# Side-chain fit on a glutamine amidotransferase domain

A largely nonpolar protein surface poses a problem of fit: a binder must displace water from it without crowding its side chains or burying polar groups unpaired. The target here, a glutamine amidotransferase domain-containing protein from Nitrosopumilales, presented such a surface across helices and neighbouring strands and loops.

Target sequence: MGICYGAEILTLTLGGTIKKSVSPQKGNQKVAITEKNPLCKEKIDVFESHTYEISRLADSLASIANSDSCKNEIIRYGNSNIFGTQFHPEMTLDGKNLIKKFYNLK

Starting 91-residue minibinder: GEFIKLIIAFLKNLIKLLEEALKEKKKGKKPKPGGGLSIKELKKLIKKIQEAVKELEKIDSDSKEARRKAFAIMDKVLEILRKADRKQAED

A model of the two together, with the target as the first chain:
């Protein structure tokens, strides 16, 4: 799981693009799950600190979570266990629980 | 479990994807990962990410300072990718 810059790194690696956000994100945000996945089933509170966002996902990437300010909060490579987040999961209880769930994947 | 091990595993997966792309480029194909990069540029990118993994492997704690070091290394990886993307975007 790529955290912090993981969503941006994964996107650029696979041929997507990023752009500077119209409104830089700093602070706590609620993230909603949009696709069934092994990490999270419910809305979580996370800490955001980023000035860039994904402008175009690579064909091999899918968004599995969003927020009111960001369409691509968690992205996944195909059906693999390679995930990237736009937020800092280490900064909140819900984010730390997400890290624990990822660590316990086979 | 260790936070830094997750980052290492992530970067190793990226290296795998880029190494597969390098094999395809050597065969004259146009792989999606690193697609706008020459063979030379792609090898350089893989090497820089490998160096980042080696730096992360030296971190032997899960303290706040260790996490700060890990994020600094990730920021370097992002900057390398951002520079490569800017060259592609100028086309």
């Amino acid at each position: 799981m790529g955290i912090c810059y993981g969503a941006e790194i994964l996107t650029l690696t696979l041929g997507g693009t990023i752009k500077k956000s119209v409104s830089p994100q700093k602070g706590n945000q609620k993230v909603a799950i949009t696709e069934k996945n092994p990490l999270c089933k419910e809305k979580i509170d996370v800490f955001e600190s980023h000035t860039y966002e994904i402008s175009r996902l690579a064909d091999s990437l899918a968004s599995i979570a969003n927020s009111d300010s960001c369409k691509n909060e968690i992205i996944r490579y195909g059906n693999s266990n390679i995930f990237g987040t736009q937020f800092h999961p280490e900064m909140t209880l819900d984010g730390k629980n997400l890290i624990k769930k990822f660590y316990n994947l086979k | 479990g260790e936070f830094i091990k997750l980052i290492i595993a992530f970067l190793k997966n990226l290296i795998k994807l880029l190494e597969e792309a390098l094999k395809e480029k050597k065969k004259g194909k146009k792989p999606k990962p690193g697609g706008g990069l020459s063979i030379k540029e792609l090898k350089k990118l893989i090497k820089k990410i490998q160096e980042a993994v080696k730096e992360l492997e030296k971190i032997d704690s899960d303290s706040k300072e260790a996490r700060r070091k890990a994020f600094a290394i990730m920021d370097k990886v992002l900057e390398i990718l951002r520079k490569a993307d800017r060259k592609q975007a100028e086309d």

All structures and binding outcomes described here were computed, and none was measured. The binder met the target through helix 1, helix 3 and a loop. Each variant was built on the best design so far, the baseline, and its swaps were carried forward only if it improved on that design.

## Helix 1 and the helix 3 contact with target Y5

The first variant, L14W+D75Y, replaced a helix 1 leucine resting on target T13 and a helix 3 aspartate against target Y5. Carrying both swaps, the binder was predicted to bind worse than the baseline. W14 reached target I9 and hydrogen-bonded to T13, and Y75 stayed on target Y5, but binder K32 lost its salt bridge to target D59. The bulky indole may have shifted the binder.

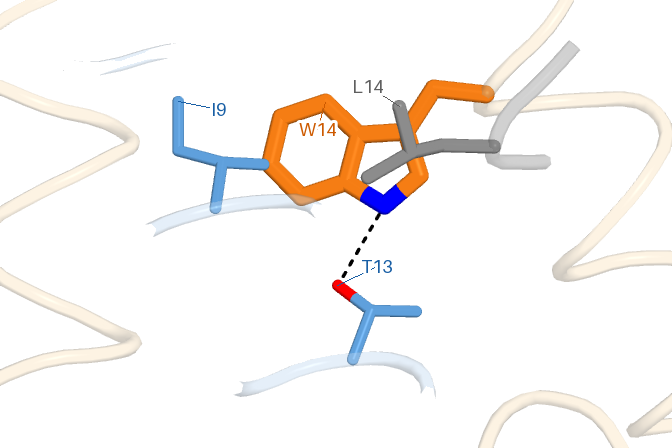
L14W beside target I9 and T13, with the old side chain gray, the new one orange and target residues blue. These views use one predicted model apiece and draw its polar contacts as dashes; the description keeps to bonds found in a majority of the models.

E2R reversed the charge of a helix 1 residue that only grazed target Y103. The modelled complex was likely no different in strength from the baseline's. Arginine settled against that tyrosine, apparently to little benefit.

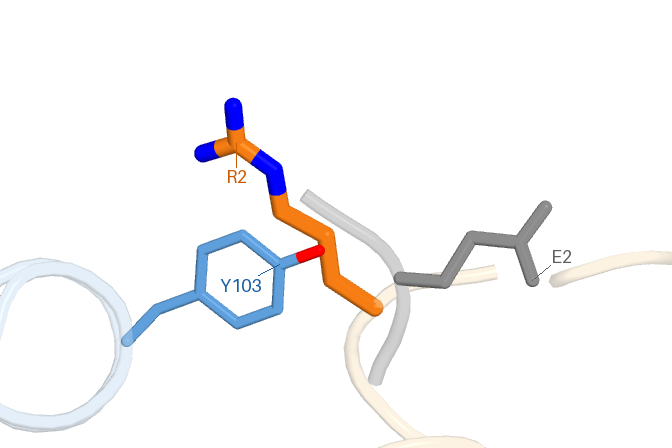
E2R beside target Y103.

N13W enlarged a helix 1 residue lying on target I82. With it present, the binder's hold was expected to stay about the same. The indole added target L10 and Y77, but binder L17 lost target Y77, suggesting an even trade.

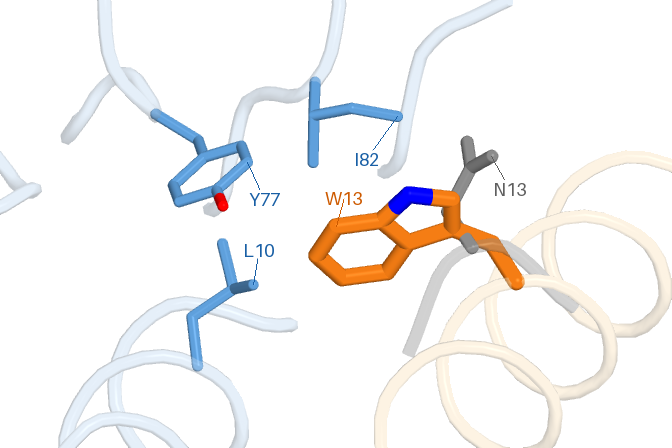
N13W with target L10, Y77 and I82.

F3H+L6F+L14R altered three helix 1 contacts: F3 with target I3, E90 and I99, L6 with target I99, F102 and Y103, and L14 with target T13. This variant's predicted binding was far weaker than the baseline's. It could not be placed reliably on the target, so no contacts explained the loss.

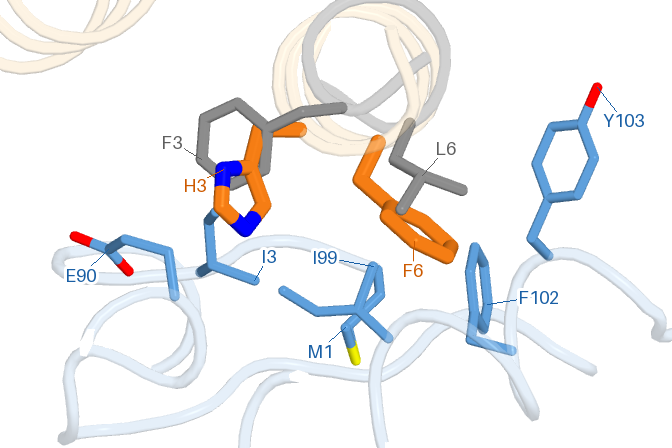
L6F and F3H laid onto the earlier pose, near target I3, E90, I99, F102 and Y103.

L17I+D75H changed the helix 1 leucine on target Y77 and the aspartate on target Y5. The computed verdict was improved binding, and the pair entered the baseline. I17 touched target L14 as well as Y77, H75 kept target Y5, and binder E2 gained target Y103. Broader packing may have helped, although neither swap was tested alone.

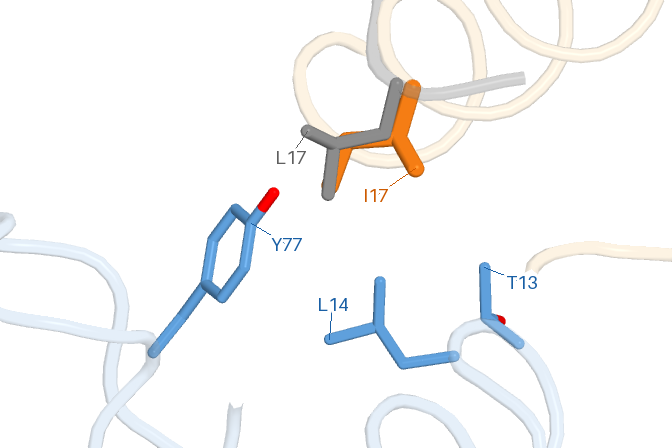
L17I with target T13, L14 and Y77.

## Nonpolar faces and helix ends

E2R+F10Q combined the arginine swap at target Y103 with replacement of a helix 1 ring nested among target M1, G2, G6, I9, L10 and I82. Carrying these, the binder was predicted to bind far worse. Q10 kept only target M1 and hydrogen-bonded to the backbone of target F83. Since E2R alone had been neutral, loss of the buried ring was the likely cause.

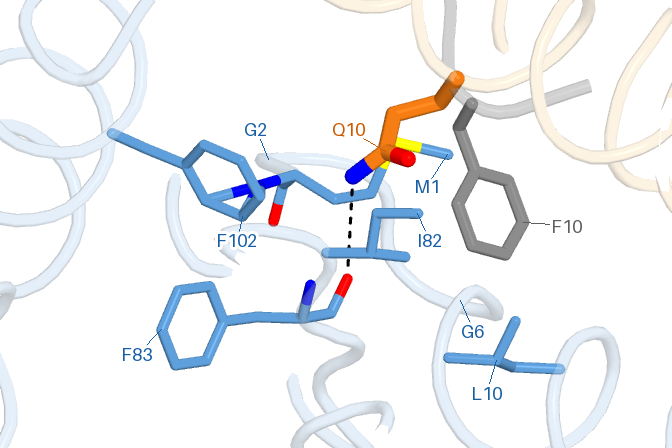
F10Q among target M1, G2, G6, L10, I82 and F83.

F3Y+L14I changed the ring on target I3 and E90 and the leucine on target T13. The modelled complex was likely tighter, and it became the baseline. Y3 made only glancing contact, whereas I14 spanned target I9, L10 and T13. Isoleucine's branching plausibly suited this target helix, though the swaps were not separated.

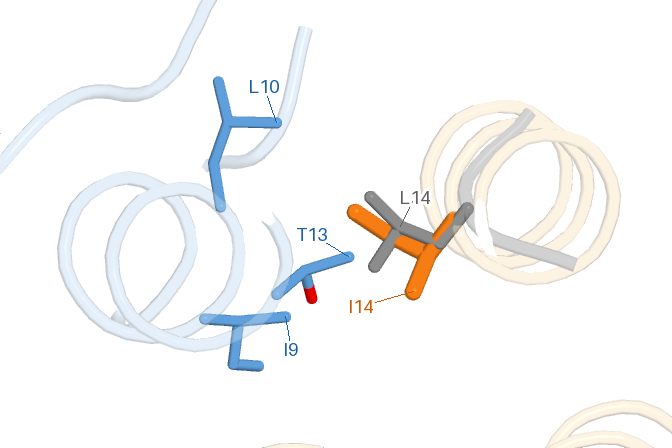
L14I against target I9, L10 and T13.

L6F+L81K replaced the leucine on target I99, F102 and Y103 and a helix 3 leucine on target I9 and L12. With both present, the hold was expected to loosen greatly. F6 retained only target F102, while K81 hydrogen-bonded to the backbone of target L12 but left I9. A poorly fitting ring and a charge on a nonpolar patch could both have contributed.

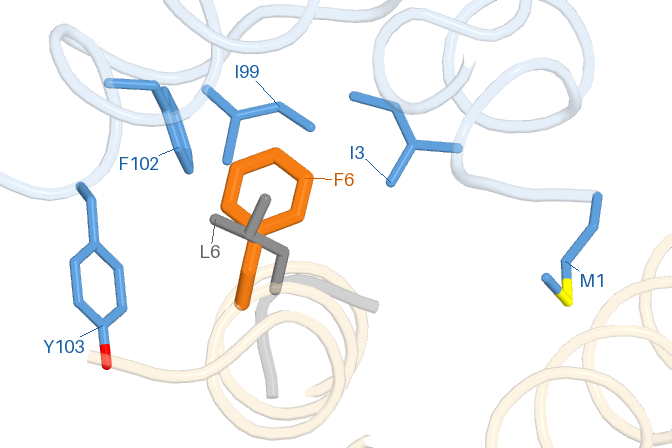
L6F near target I99, F102 and Y103.

A89E added a charge near the end of helix 3, where alanine had no lasting target contact. This variant's computed binding was on par with the baseline's. Glutamate found no partner either, which probably explained the indifference.

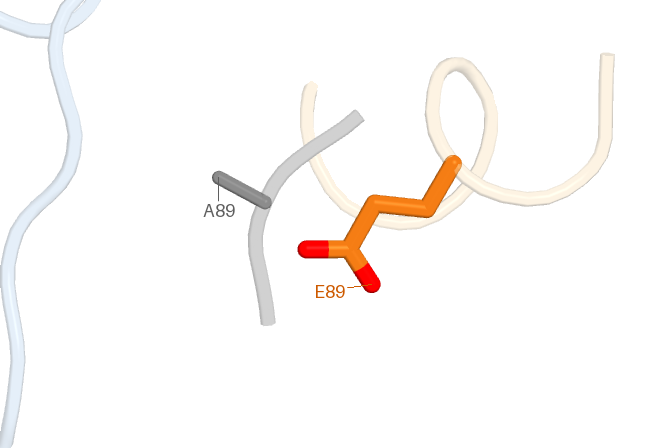
A89E, with the old binder laid onto the new pose and no target residue close enough to draw.

L6W changed only the leucine on target I99, F102 and Y103. The prediction came down to poorer binding. Tryptophan kept just target F102, and binder E2 lost its contacts with target Y103. The site appeared to accommodate leucine better than a large, flat ring.

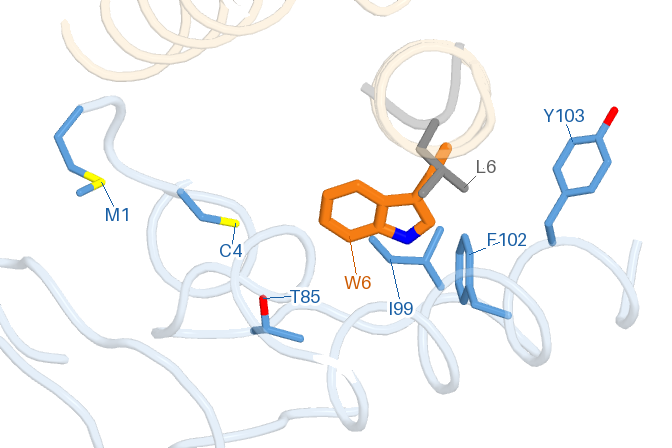
L6W near target I99, F102 and Y103.

## Around target I9, L12, T13 and Y52

M74I+R82Y altered two helix 3 residues: methionine on target I9, and an arginine that lay against target L12, I18 and Y52 and hydrogen-bonded to the last. Carrying the pair, the binder was predicted to bind worse. I74 added target Y5, while Y82 kept target I18 and Y52 without the hydrogen bond. A new bond from binder E79 to target Y52 apparently did not compensate.

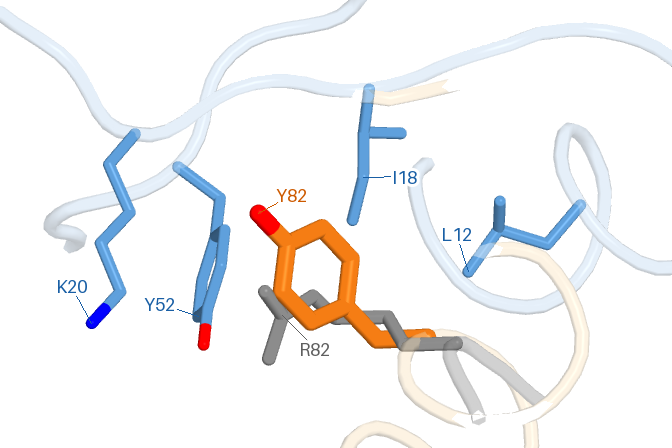
R82Y with target L12, I18, K20 and Y52.

L18Y replaced a helix 1 leucine touching target T13. The modelled complex was likely tighter, and the swap was kept. Tyrosine both covered that threonine and hydrogen-bonded to it, plausibly suiting a side chain with both a methyl and a hydroxyl. Hydrogen bonds also appeared from binder Y3 to target E90 and from binder Q88 to the backbone of target L12.

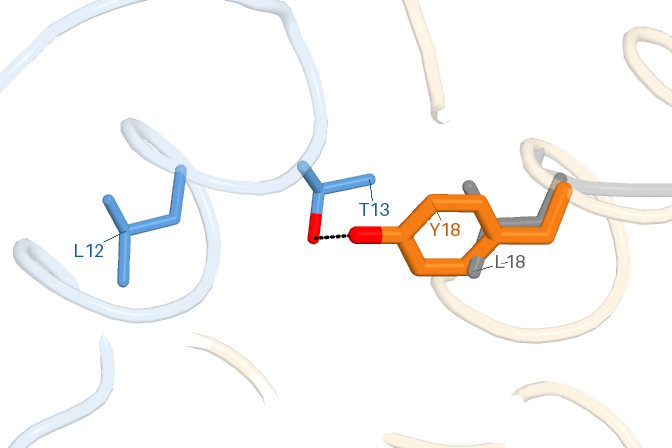
L18Y beside target L12 and T13.

F10S+K32E+L78V removed the ring lying over target G2 and G6, reversed the loop charge paired with target D59, and shortened a helix 3 leucine on target Y5, E8 and I9. With all three present, the hold was expected to loosen sharply. No dependable binding geometry emerged, so lost packing and charge repulsion remained conjectures.

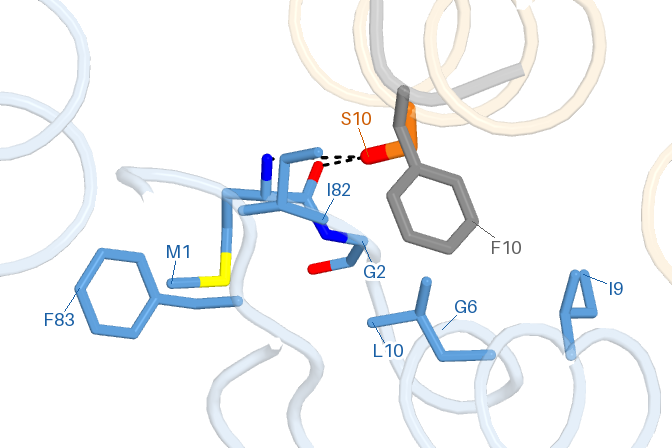
F10S with target M1, G2, G6, I9, L10 and I82.

L81V shortened the leucine bridging target I9 and L12. This variant's predicted binding was weaker than the baseline's. Valine kept target L12 but seemed too short to reach I9, and binder Q88 lost its contacts with target L12.

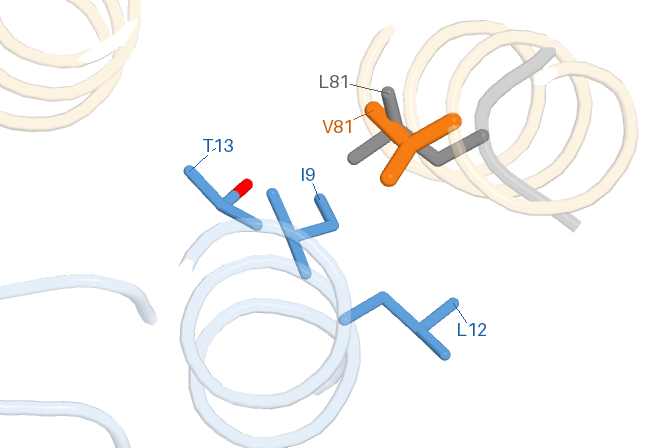
L81V near target I9, L12 and T13.

R67Y+R82F exchanged two helix 3 arginines, one skimming target E90 and the other on target I18 and Y52. The computed result was much poorer binding. Both rings lay against those same partners, but binder Q88 lost hydrogen bonds to the target backbone at L12 and G16. Removing two positive charges may also have mattered.

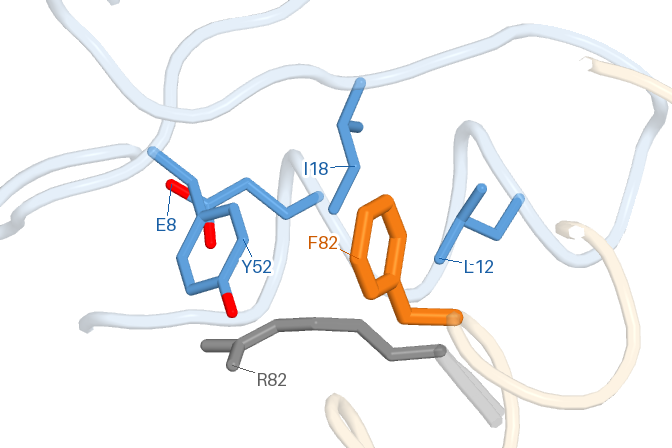
R82F with target E8, L12, I18 and Y52.

## The target's N-terminal loop and adjoining helix

K5M+I7Q+A9E changed three helix 1 residues: K5 brushed target Y103, I7 rested on target I3, and A9 had no steady partner. Carrying these, the binder was predicted to bind better, and all three joined the baseline. Q7 stayed against target I3 and hydrogen-bonded to the backbone of target M1 and I3, while M5 and E9 remained peripheral. Pairing with the loop backbone was a plausible reason, though no variant isolated it.

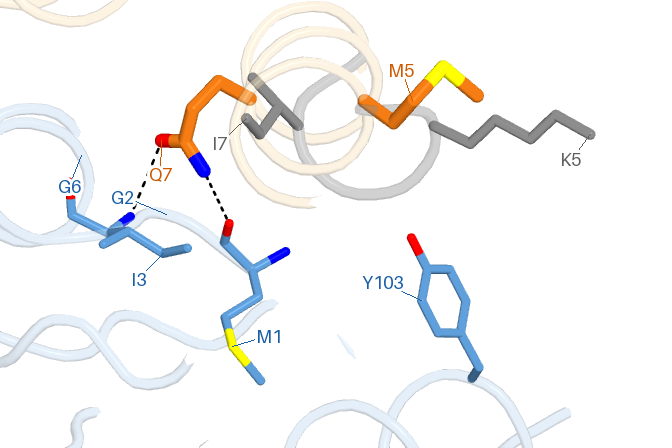
I7Q and K5M with target M1, G2, I3, G6 and Y103.

Q7T+L78I shortened that backbone-bonded glutamine and reshaped the leucine on target Y5, E8, I9 and I18. The modelled complex was likely far looser. T7 made no lasting contact and I78 lost target I18, suggesting that reach mattered at one or both positions.

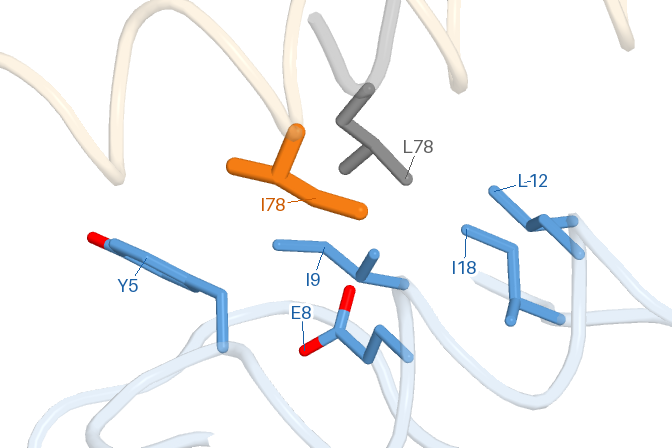
L78I among target Y5, E8, I9, L12 and I18.

Y3R+L6F replaced the tyrosine on target I3 and E90 and the leucine on target I3, I99, F102 and Y103. With both present, the hold was expected to loosen greatly. Both positions lost target I3, and binder Q7 lost its hydrogen bonds to the target backbone, as though helix 1 had eased away from the loop.

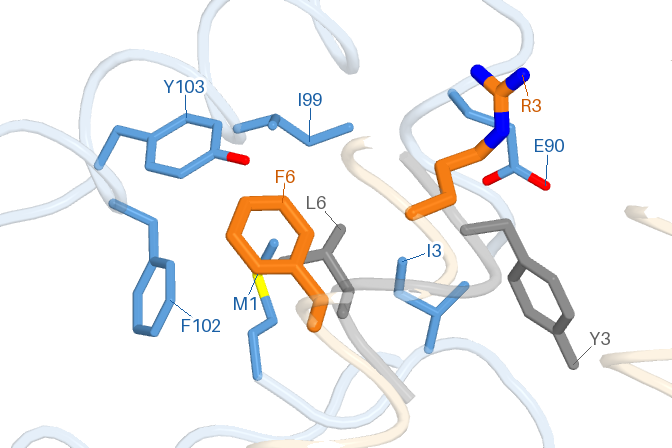
L6F and Y3R near target M1, I3, E90, I99, F102 and Y103.

## What the target wants from a binder

The best design carried F3Y+K5M+I7Q+A9E+L14I+L17I+L18Y+D75H. It was predicted to bind far better than the starting design, through a confidently modelled interface.

Final sequence: GEYIMLQIEFLKNIIKIYEEALKEKKKGKKPKPGGGLSIKELKKLIKKIQEAVKELEKIDSDSKEARRKAFAIMHKVLEILRKADRKQAED

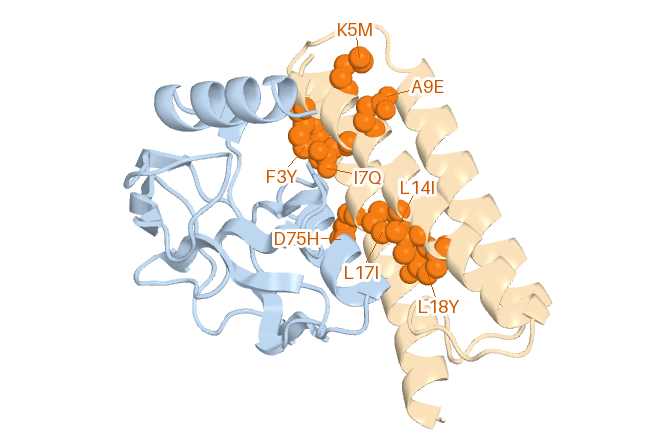
The final complex, with the target pale blue, the binder pale orange and side chains that differ from the start as orange spheres.

On binder helix 1, the predictions favored leucine at 6 against target I99, F102 and Y103, phenylalanine at 10 over target G2 and G6, and isoleucines at 14 and 17 around target T13. They also favored side chains that both packed and hydrogen-bonded: glutamine at 7 on the target's N-terminal loop and tyrosine at 18 on target T13. The best design kept an aromatic ring at 3 and the salt bridge from K32 to target D59.

On helix 3, the favored arrangement placed F71, M74 and H75 around target Y5, leucines at 78 and 81 on target I9, and arginine at 82 on target I18 and Y52. The predictions argued against aromatics at binder positions 6 and 82, polar residues at 10, bulk or charge at 14, and shorter reach at 7, 78 and 81. Of these cautions, only L6W and L81V rested on single swaps, and the others were inferred from combinations.